Q: The target is the bacterial ribonuclease VapC: MICIDTNVLVRYLVQDDPEQSVLANRLIDGLSAECPGFIALLTLAELVWVLRRAYGYRRELIQQALAAILTTVEFHIEDRPLALAALQAYENGCGDYADCLIVHGALRAGCETIYTFDRKAARHAGFRLLA
The starting binder is a nanobody: QVQLQESGGGLVQAGGSLRLSCAASGRTSSIHAMGWFRQAPGKEREFVATITRRFGITYYTDSVKGRFTISRDNAKNTVYLQMNSLKPDDTAVYYCAAREYGLKLSEDAGDVDYWGQGTQVTVSS

A model of the two together, with the target as the first chain:
């Protein structure tokens, strides 16, 4: 099993570097059930941030990319159920994808409340503004 | 080194549907996105829709969202444009387009590497 970093996923998805995208294609297209690619939750959060900030991807396109990654059988996601729950929340308008991962991680851990200084985040269920 | 062949154009009444097809042949392994542009008489070519080879990510111009659906048959190297609820303003020559790379939300015809010959779509009122 090999680990796939954020920049490799970016090259594979965006196809914006003729040399590195070809290398990313060969690596990812060569994965199998016997040799899957590991993807960390942090990598997914970073990917979303990079696609939004560096590439200007709209939420709709990011949702499609996340859905494709999370349904690829050759990818071993660090916590696929958590990543999928966060994607569903993201599709329903829950903040940024990283916030959705935090919420669902906190719920799984049995947290009663999520404290934040972010007034926009405090509007979501389970959050409390720390004042 | 890539050839694009469109089909499925024709005459249809407003509110009707058409399905366009574009088959790619030649050195198709270098193609990372395919899509459609259209050109009405006296106007510039305008972007309609694109679909990526990797992950099948789709993007549409605002005027066709909800009415047009782009899809891809990877085994046939073919993309389709299902056009529903057609309006007279959709009347144009529709061109298949392909790109070797550069998937960032580019609606610019100058970024297209290969063009088809075009197929006429006419929507009567």
Where do they meet?

A: The nanobody's CDR2 loop lies against target helices bearing Tyr12, Leu13, Asn25, Asp29 and Leu61 through Ile69, while CDR1 and CDR3 reach toward the target's Gln15. Numbering is sequential along each chain, with no antibody scheme. All structures and outcomes here are computed predictions, untested by experiment.

Q: The first round makes Leu103→Lys and Leu105→Ile in CDR3. Leu103 grazes the target's Val14 and Tyr57, and Leu105 packs against its Leu61. Is this variant predicted to bind more strongly?

A: Yes, it appears to, and it becomes the best design so far. Lys103 makes a backbone-to-backbone hydrogen bond with the target's Gln15, while Ile105 only brushes Val14 and Tyr57. The binder's Asp62 gains a salt bridge to the target's Arg58, though its Tyr101 and Lys104 lose some packing. The loop may sit better, but neither change is isolated.

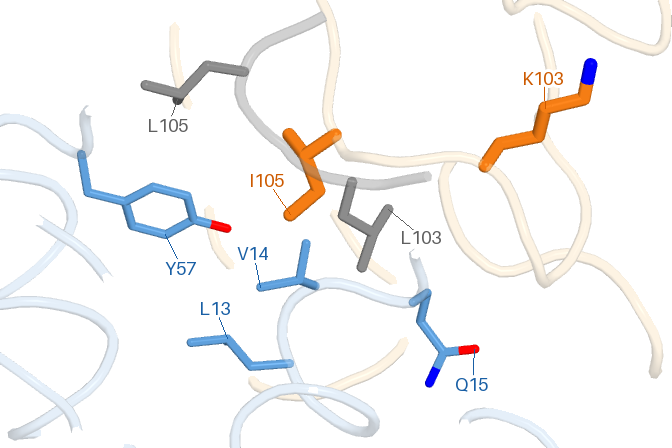
Leu103→Lys and Leu105→Ile near target Val14, Gln15 and Tyr57, overlaid on the new pose, with old side chains gray, new ones orange and target residues blue. Dashes in these pictures mark polar contacts in a single prediction; the text follows the consensus of the predictions, so the two can differ.

Q: Next come Phe55→Tyr and Gly56→Ser in CDR2. Phe55 nestles among the target's Tyr12, Leu13, Ala68, Ile69 and Phe75, and Gly56 skims its Gln64. Are these likely to strengthen binding?

A: No, they probably weaken it greatly, and both are dropped. The binder's new Tyr55 loses Ile69 and Phe75, and Ser56 adds no contact. A hydroxyl may fit this greasy pocket poorly, though the serine could share the blame.

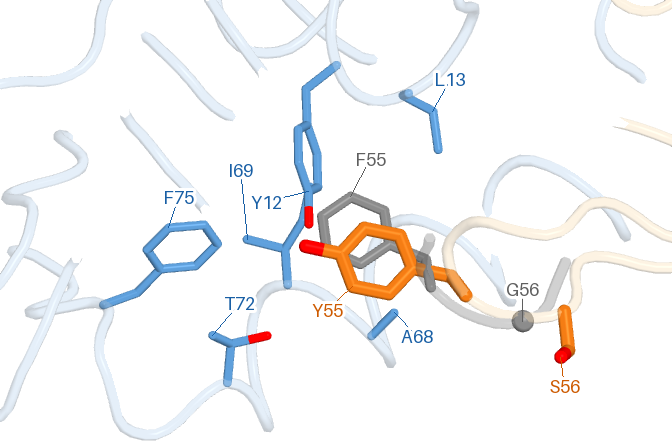
Phe55→Tyr and Gly56→Ser beside target Tyr12, Leu13, Ala68, Ile69 and Phe75.

Q: What is the expected outcome of His32→Gln, Ile57→Phe, Tyr101→Ser and Ile105→Leu? His32 and Tyr101 rest on the target's Gln15, Ile57 on its Leu13, Gln64 and Ala65, and Ile105 lightly on its Val14 and Tyr57.

A: Probably much diminished binding, so none is kept. No reliable pose emerges. Phenylalanine might crowd the space isoleucine fills, but the cause cannot be assigned.

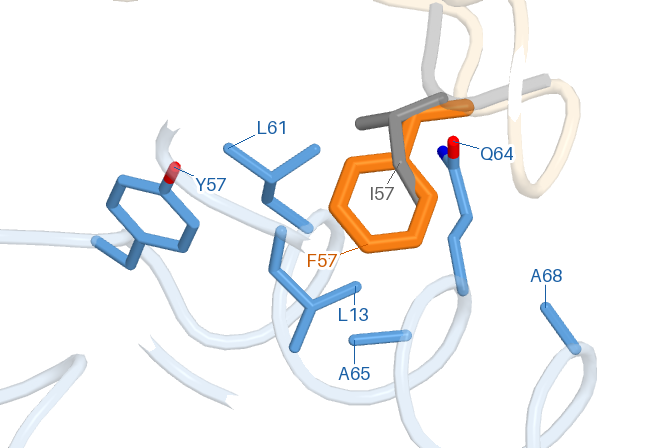
Ile57→Phe among target Leu13, Leu61, Gln64 and Ala65.

Q: The binder's Arg54 packs against the target's Tyr12 and Asn25, hydrogen-bonds to Asn25 and forms a salt bridge with Asp29. Is Arg54→Asn beneficial, detrimental or neutral?

A: Beneficial, by prediction, and it is carried forward. Asn54 keeps the Tyr12 packing and Asn25 bond, and adds a hydrogen bond to Tyr12's backbone. The binder's Arg53 takes over Asp29, although Asp62 loses its salt bridge. The short amide seems to suit these close polar partners while its neighbor supplies the charge.

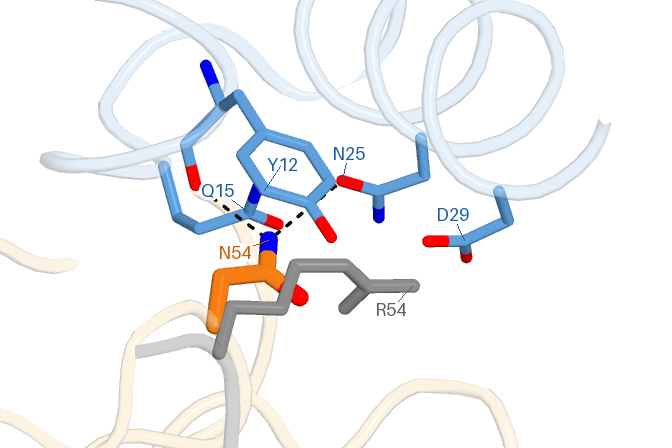
Arg54→Asn with target Tyr12, Gln15, Asn25 and Asp29.

Q: Now CDR3 takes Arg99→Tyr, Tyr101→Asn, Lys104→Phe and Ile105→Phe. Arg99 has no stable contact, and Tyr101 lies on the target's Gln15 and Val22 and hydrogen-bonds to its Asn25. Lys104 and Ile105 just reach the target's Val14 and Tyr57, respectively. Does the nanobody bind more or less avidly?

A: Far more avidly, the predictions suggest, making this the best design so far. Phe104 packs against Val14, Phe105 covers Tyr57 and Leu61, and the binder's His32 gains a hydrogen bond to Gln15. Tyr99 has no steady partner, and Asn101 hardly meets Gln15. Burying nonpolar surface under two rings is a plausible reason, though the credit belongs to the set.

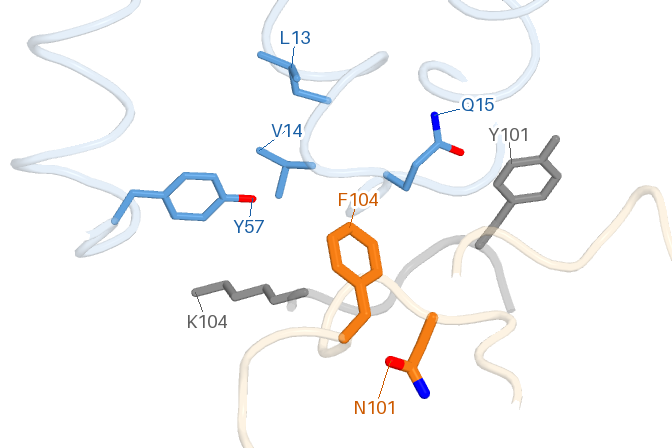
Tyr101→Asn and Lys104→Phe near target Val14, Gln15 and Tyr57, overlaid on the new pose.

Q: The binder's Phe105 lies on the target's Tyr57 and Leu61. Does Phe105→Lys improve recognition?

A: No, predicted recognition worsens, so phenylalanine stays. Lys105 still packs against both and hydrogen-bonds to the backbone of the target's Tyr55, but the binder's Phe104 loses Val14. The ring probably covers this patch better and may help position its neighbor.

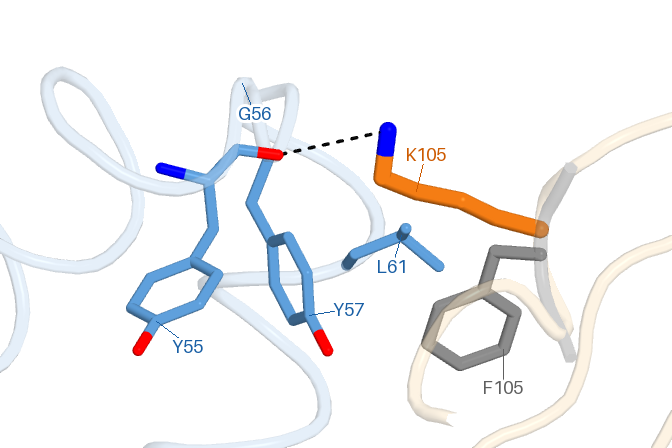
Phe105→Lys beside target Tyr55, Tyr57 and Leu61.

Q: Consider Phe55→Gly, Gly56→Tyr, Tyr59→Ala and Phe105→Ile. Phe55 fills its pocket, Gly56 grazes the target's Gln64, Tyr59 rests on its Leu61, and Phe105 on its Tyr57 and Leu61. Is stronger binding predicted?

A: No, it appears far weaker, with no dependable pose, and the set is discarded. Removing three rings from the interface probably costs too much packing.

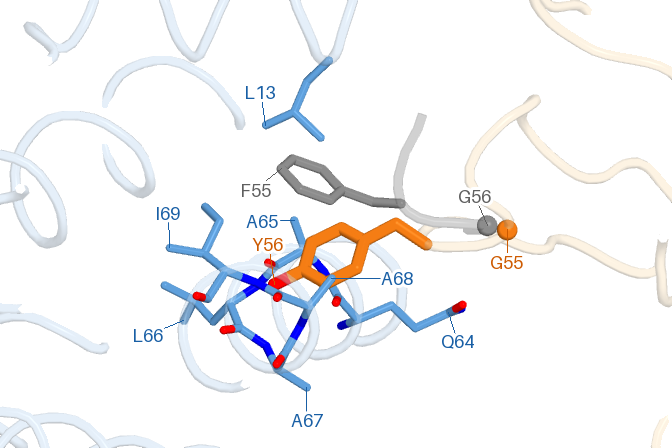
Phe55→Gly and Gly56→Tyr, laid onto the earlier pose, near target Leu13, Gln64, Ala68 and Ile69.

Q: Are Arg53→Asn, Asn54→Tyr, Phe104→Leu and Phe105→Tyr likely to strengthen binding? Arg53 pairs with the target's Asp29, Asn54 bonds to its Tyr12 and Asn25, and the phenylalanines cover its Val14, Tyr57 and Leu61.

A: No, they probably weaken it sharply, and none is retained. The binder cannot be placed with confidence. Losing the charge and putting a bulky ring in the amide's place could both contribute.

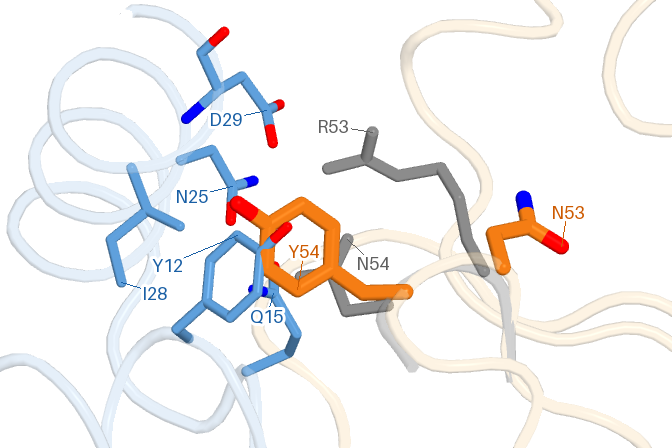
Asn54→Tyr and Arg53→Asn, laid onto the earlier pose, near target Tyr12, Asn25 and Asp29.

Q: What is expected from His32→Gly, Asn54→His, Gly102→Pro and Phe104→Leu? On the target, His32 bonds to Gln15, Asn54 to Tyr12 and Asn25, Gly102 brushes Val14 and Gln15, and Phe104 packs against Val14.

A: Probably much poorer binding, so these are set aside. His54 still bonds to Tyr12 and Asn25, and Pro102 keeps the light contacts, but Gly32 scarcely reaches Gln15. Leu104 moves to the target's Tyr55 and Gly56, and the Asp29 salt bridge disappears. Several losses may add up.

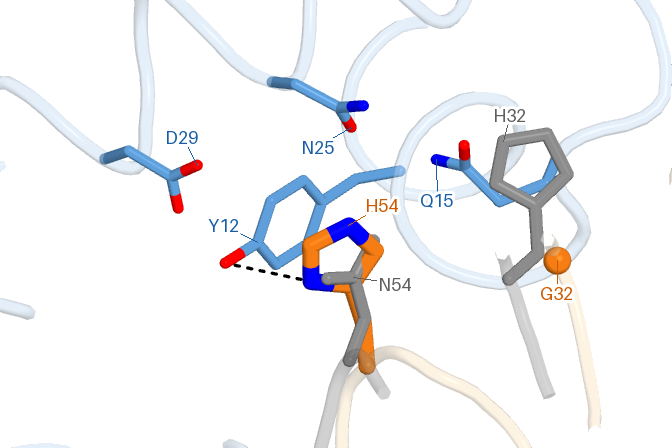
Asn54→His and His32→Gly with target Tyr12, Gln15, Asn25 and Asp29.

Q: How would you label Phe55→Asp, at the binder position enclosed by the target's Tyr12, Leu13, Ala68, Ile69 and Phe75?

A: Highly detrimental in the prediction, so it is dropped. This change alone leaves no trustworthy pose. Aspartate probably underfills the pocket, and burying its charge among nonpolar groups is costly.

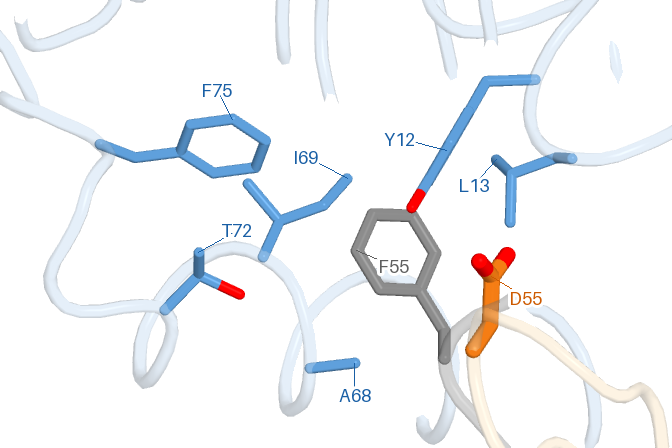
Phe55→Asp, laid onto the earlier pose, among target Tyr12, Leu13, Ala68, Ile69 and Phe75.

Q: Next are His32→Asn, Asn54→Arg, Ile57→Phe and Asn101→Ser. His32 bonds to the target's Gln15, which Asn101 skims. Asn54 bonds to its Tyr12 and Asn25, and Ile57 packs against its Leu13, Gln64 and Ala65. Is binding more or less avid?

A: Much less avid, it seems, and the best design so far stands. No convincing pose is predicted. Arg54 allowed a pose earlier, so it is unlikely to be the whole cause. The third round also replaced His32 and introduced Phe57 and Ser101, which casts suspicion on those changes without separating them.

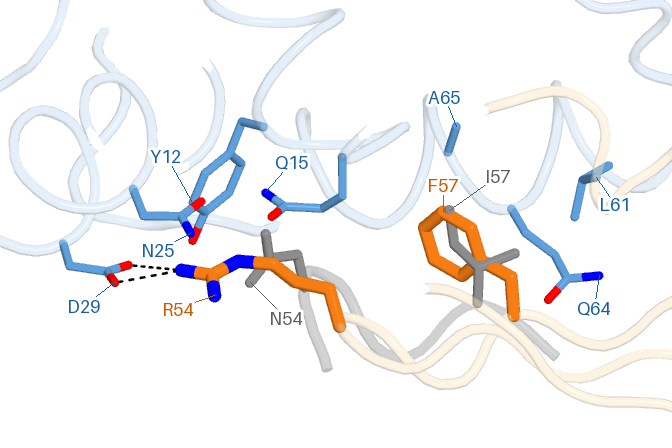
Ile57→Phe and Asn54→Arg near target Tyr12, Asn25, Asp29, Gln64 and Ala65.

Q: The binder's Gly102 makes only glancing contact with the target's Val14 and Gln15. Does Gly102→Leu improve recognition?

A: No, predicted recognition worsens greatly, and glycine stays. Leucine adds no real packing, and the binder's Phe104 loses Val14. The loop may need glycine's small size or backbone freedom, which would also fit the proline variant.

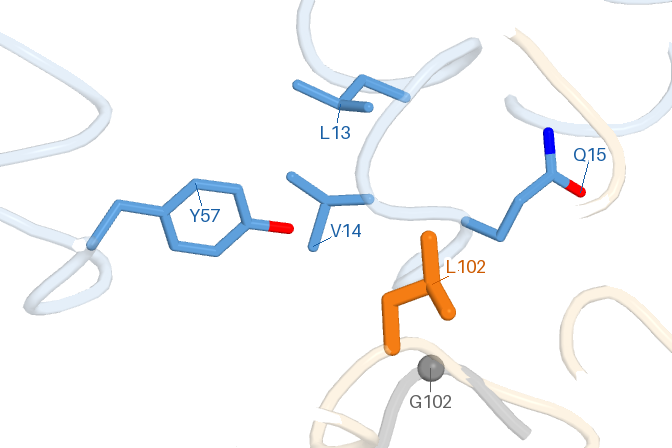
Gly102→Leu beside target Leu13, Val14, Gln15 and Tyr57.

Q: Is a variant with Asn54→Ala and Phe55→Asn predicted to bind more strongly? Asn54 bonds to the target's Tyr12 and Asn25, and Phe55 occupies the adjoining pocket.

A: No, it appears to bind far more weakly and is not kept. Its placement is uncertain. Alanine cannot make side-chain hydrogen bonds, and asparagine is probably too small and polar for the pocket.

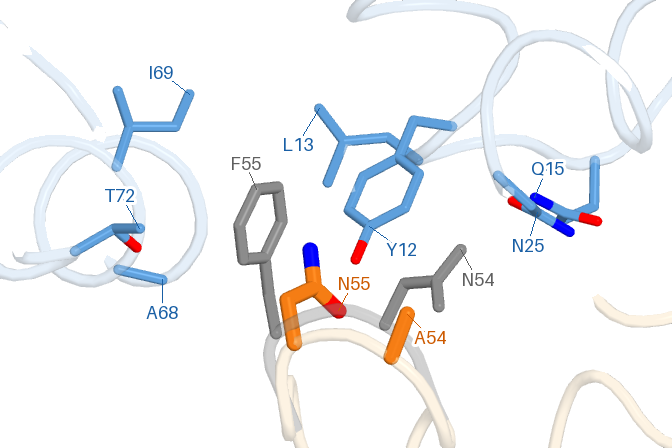
Phe55→Asn and Asn54→Ala, laid onto the earlier pose, near target Tyr12, Leu13, Asn25 and Ile69.

Q: The binder's Arg53 forms a salt bridge with the target's Asp29. Is Arg53→Pro likely to strengthen binding?

A: No, it probably weakens it severely, so arginine remains. Pro53 has no lasting contact. The binder's His32 trades its Gln15 bond for one to the backbone of the target's Val14, and Phe104 loses Val14. Both the missing charge and proline's constraint on the loop may matter.

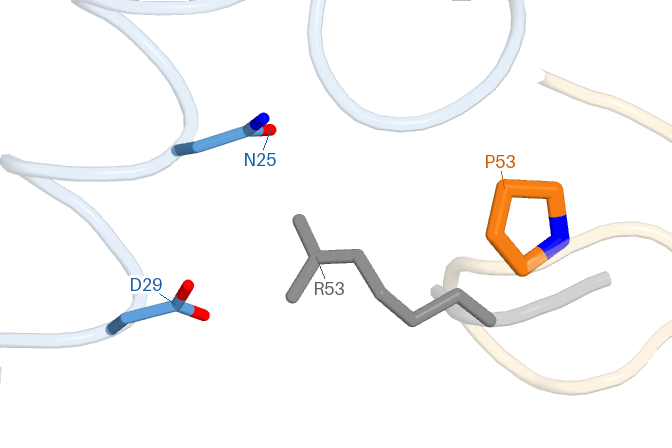
Arg53→Pro near target Asn25 and Asp29.

Q: What is the expected outcome of Ile57→Asp with Phe105→Ile? Ile57 lies against the target's Leu13, Gln64 and Ala65, and Phe105 against its Tyr57 and Leu61.

A: Probably greatly diminished binding, and both are discarded. No credible pose is found. Earlier designs docked with Ile105, so a charge pressed against Leu13 and Ala65 is the likelier cause.

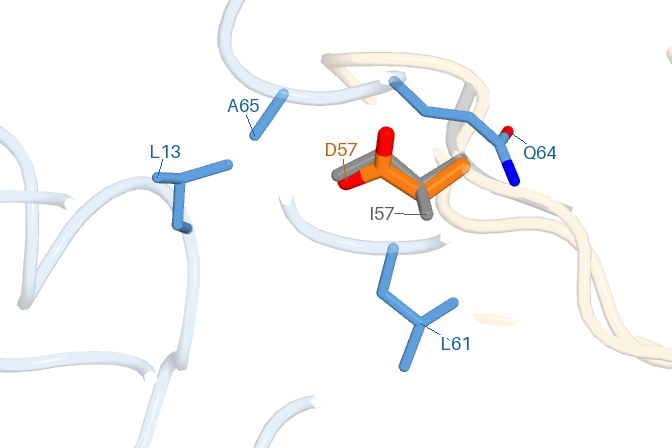
Ile57→Asp, laid onto the earlier pose, among target Leu13, Leu61, Gln64 and Ala65.

Q: Which design is best overall?

A: The one from the fifth round, predicted to bind far better than the start, with a confidently modelled interface. It carries Arg54→Asn, Arg99→Tyr, Tyr101→Asn, Leu103→Lys, Lys104→Phe and Leu105→Phe.
Its sequence is: QVQLQESGGGLVQAGGSLRLSCAASGRTSSIHAMGWFRQAPGKEREFVATITRNFGITYYTDSVKGRFTISRDNAKNTVYLQMNSLKPDDTAVYYCAAYENGKFFSEDAGDVDYWGQGTQVTVSS

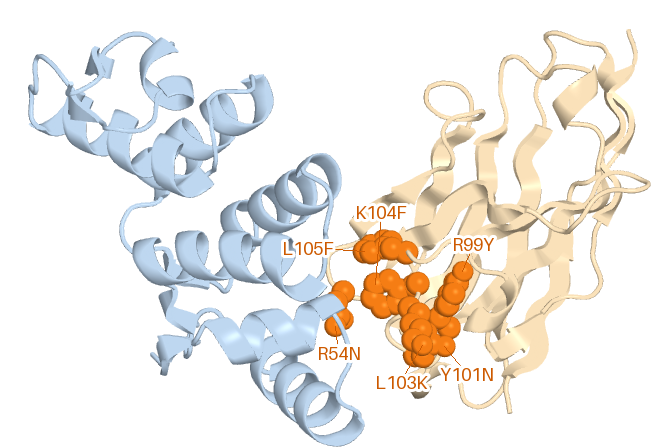
The final complex, with the target pale blue, the binder pale orange and side chains differing from the start as orange spheres.

Q: What does this target want from a binder?

A: The predictions favor a nonpolar center with polar contacts at its edge. The binder's Phe55 fills the pocket around the target's Tyr12, Leu13, Ala68, Ile69 and Phe75, with Ile57 alongside and Tyr59 on the target's Leu61. In CDR3, Phe104 and Phe105 cover the target's Val14, Tyr57 and Leu61. At the edge, a short amide at binder position 54 bonds to Tyr12 and Asn25, Arg53 offers a positive charge to Asp29, and His32 and Thr58 bond to Gln15 and Gln64, respectively.

They disfavor aspartate at binder position 55, lysine at 105, leucine at 102 and proline at 53, each tried alone. Other replacements of Phe55, and bulk or charge at 57, also look unfavorable, though these appear only alongside other changes.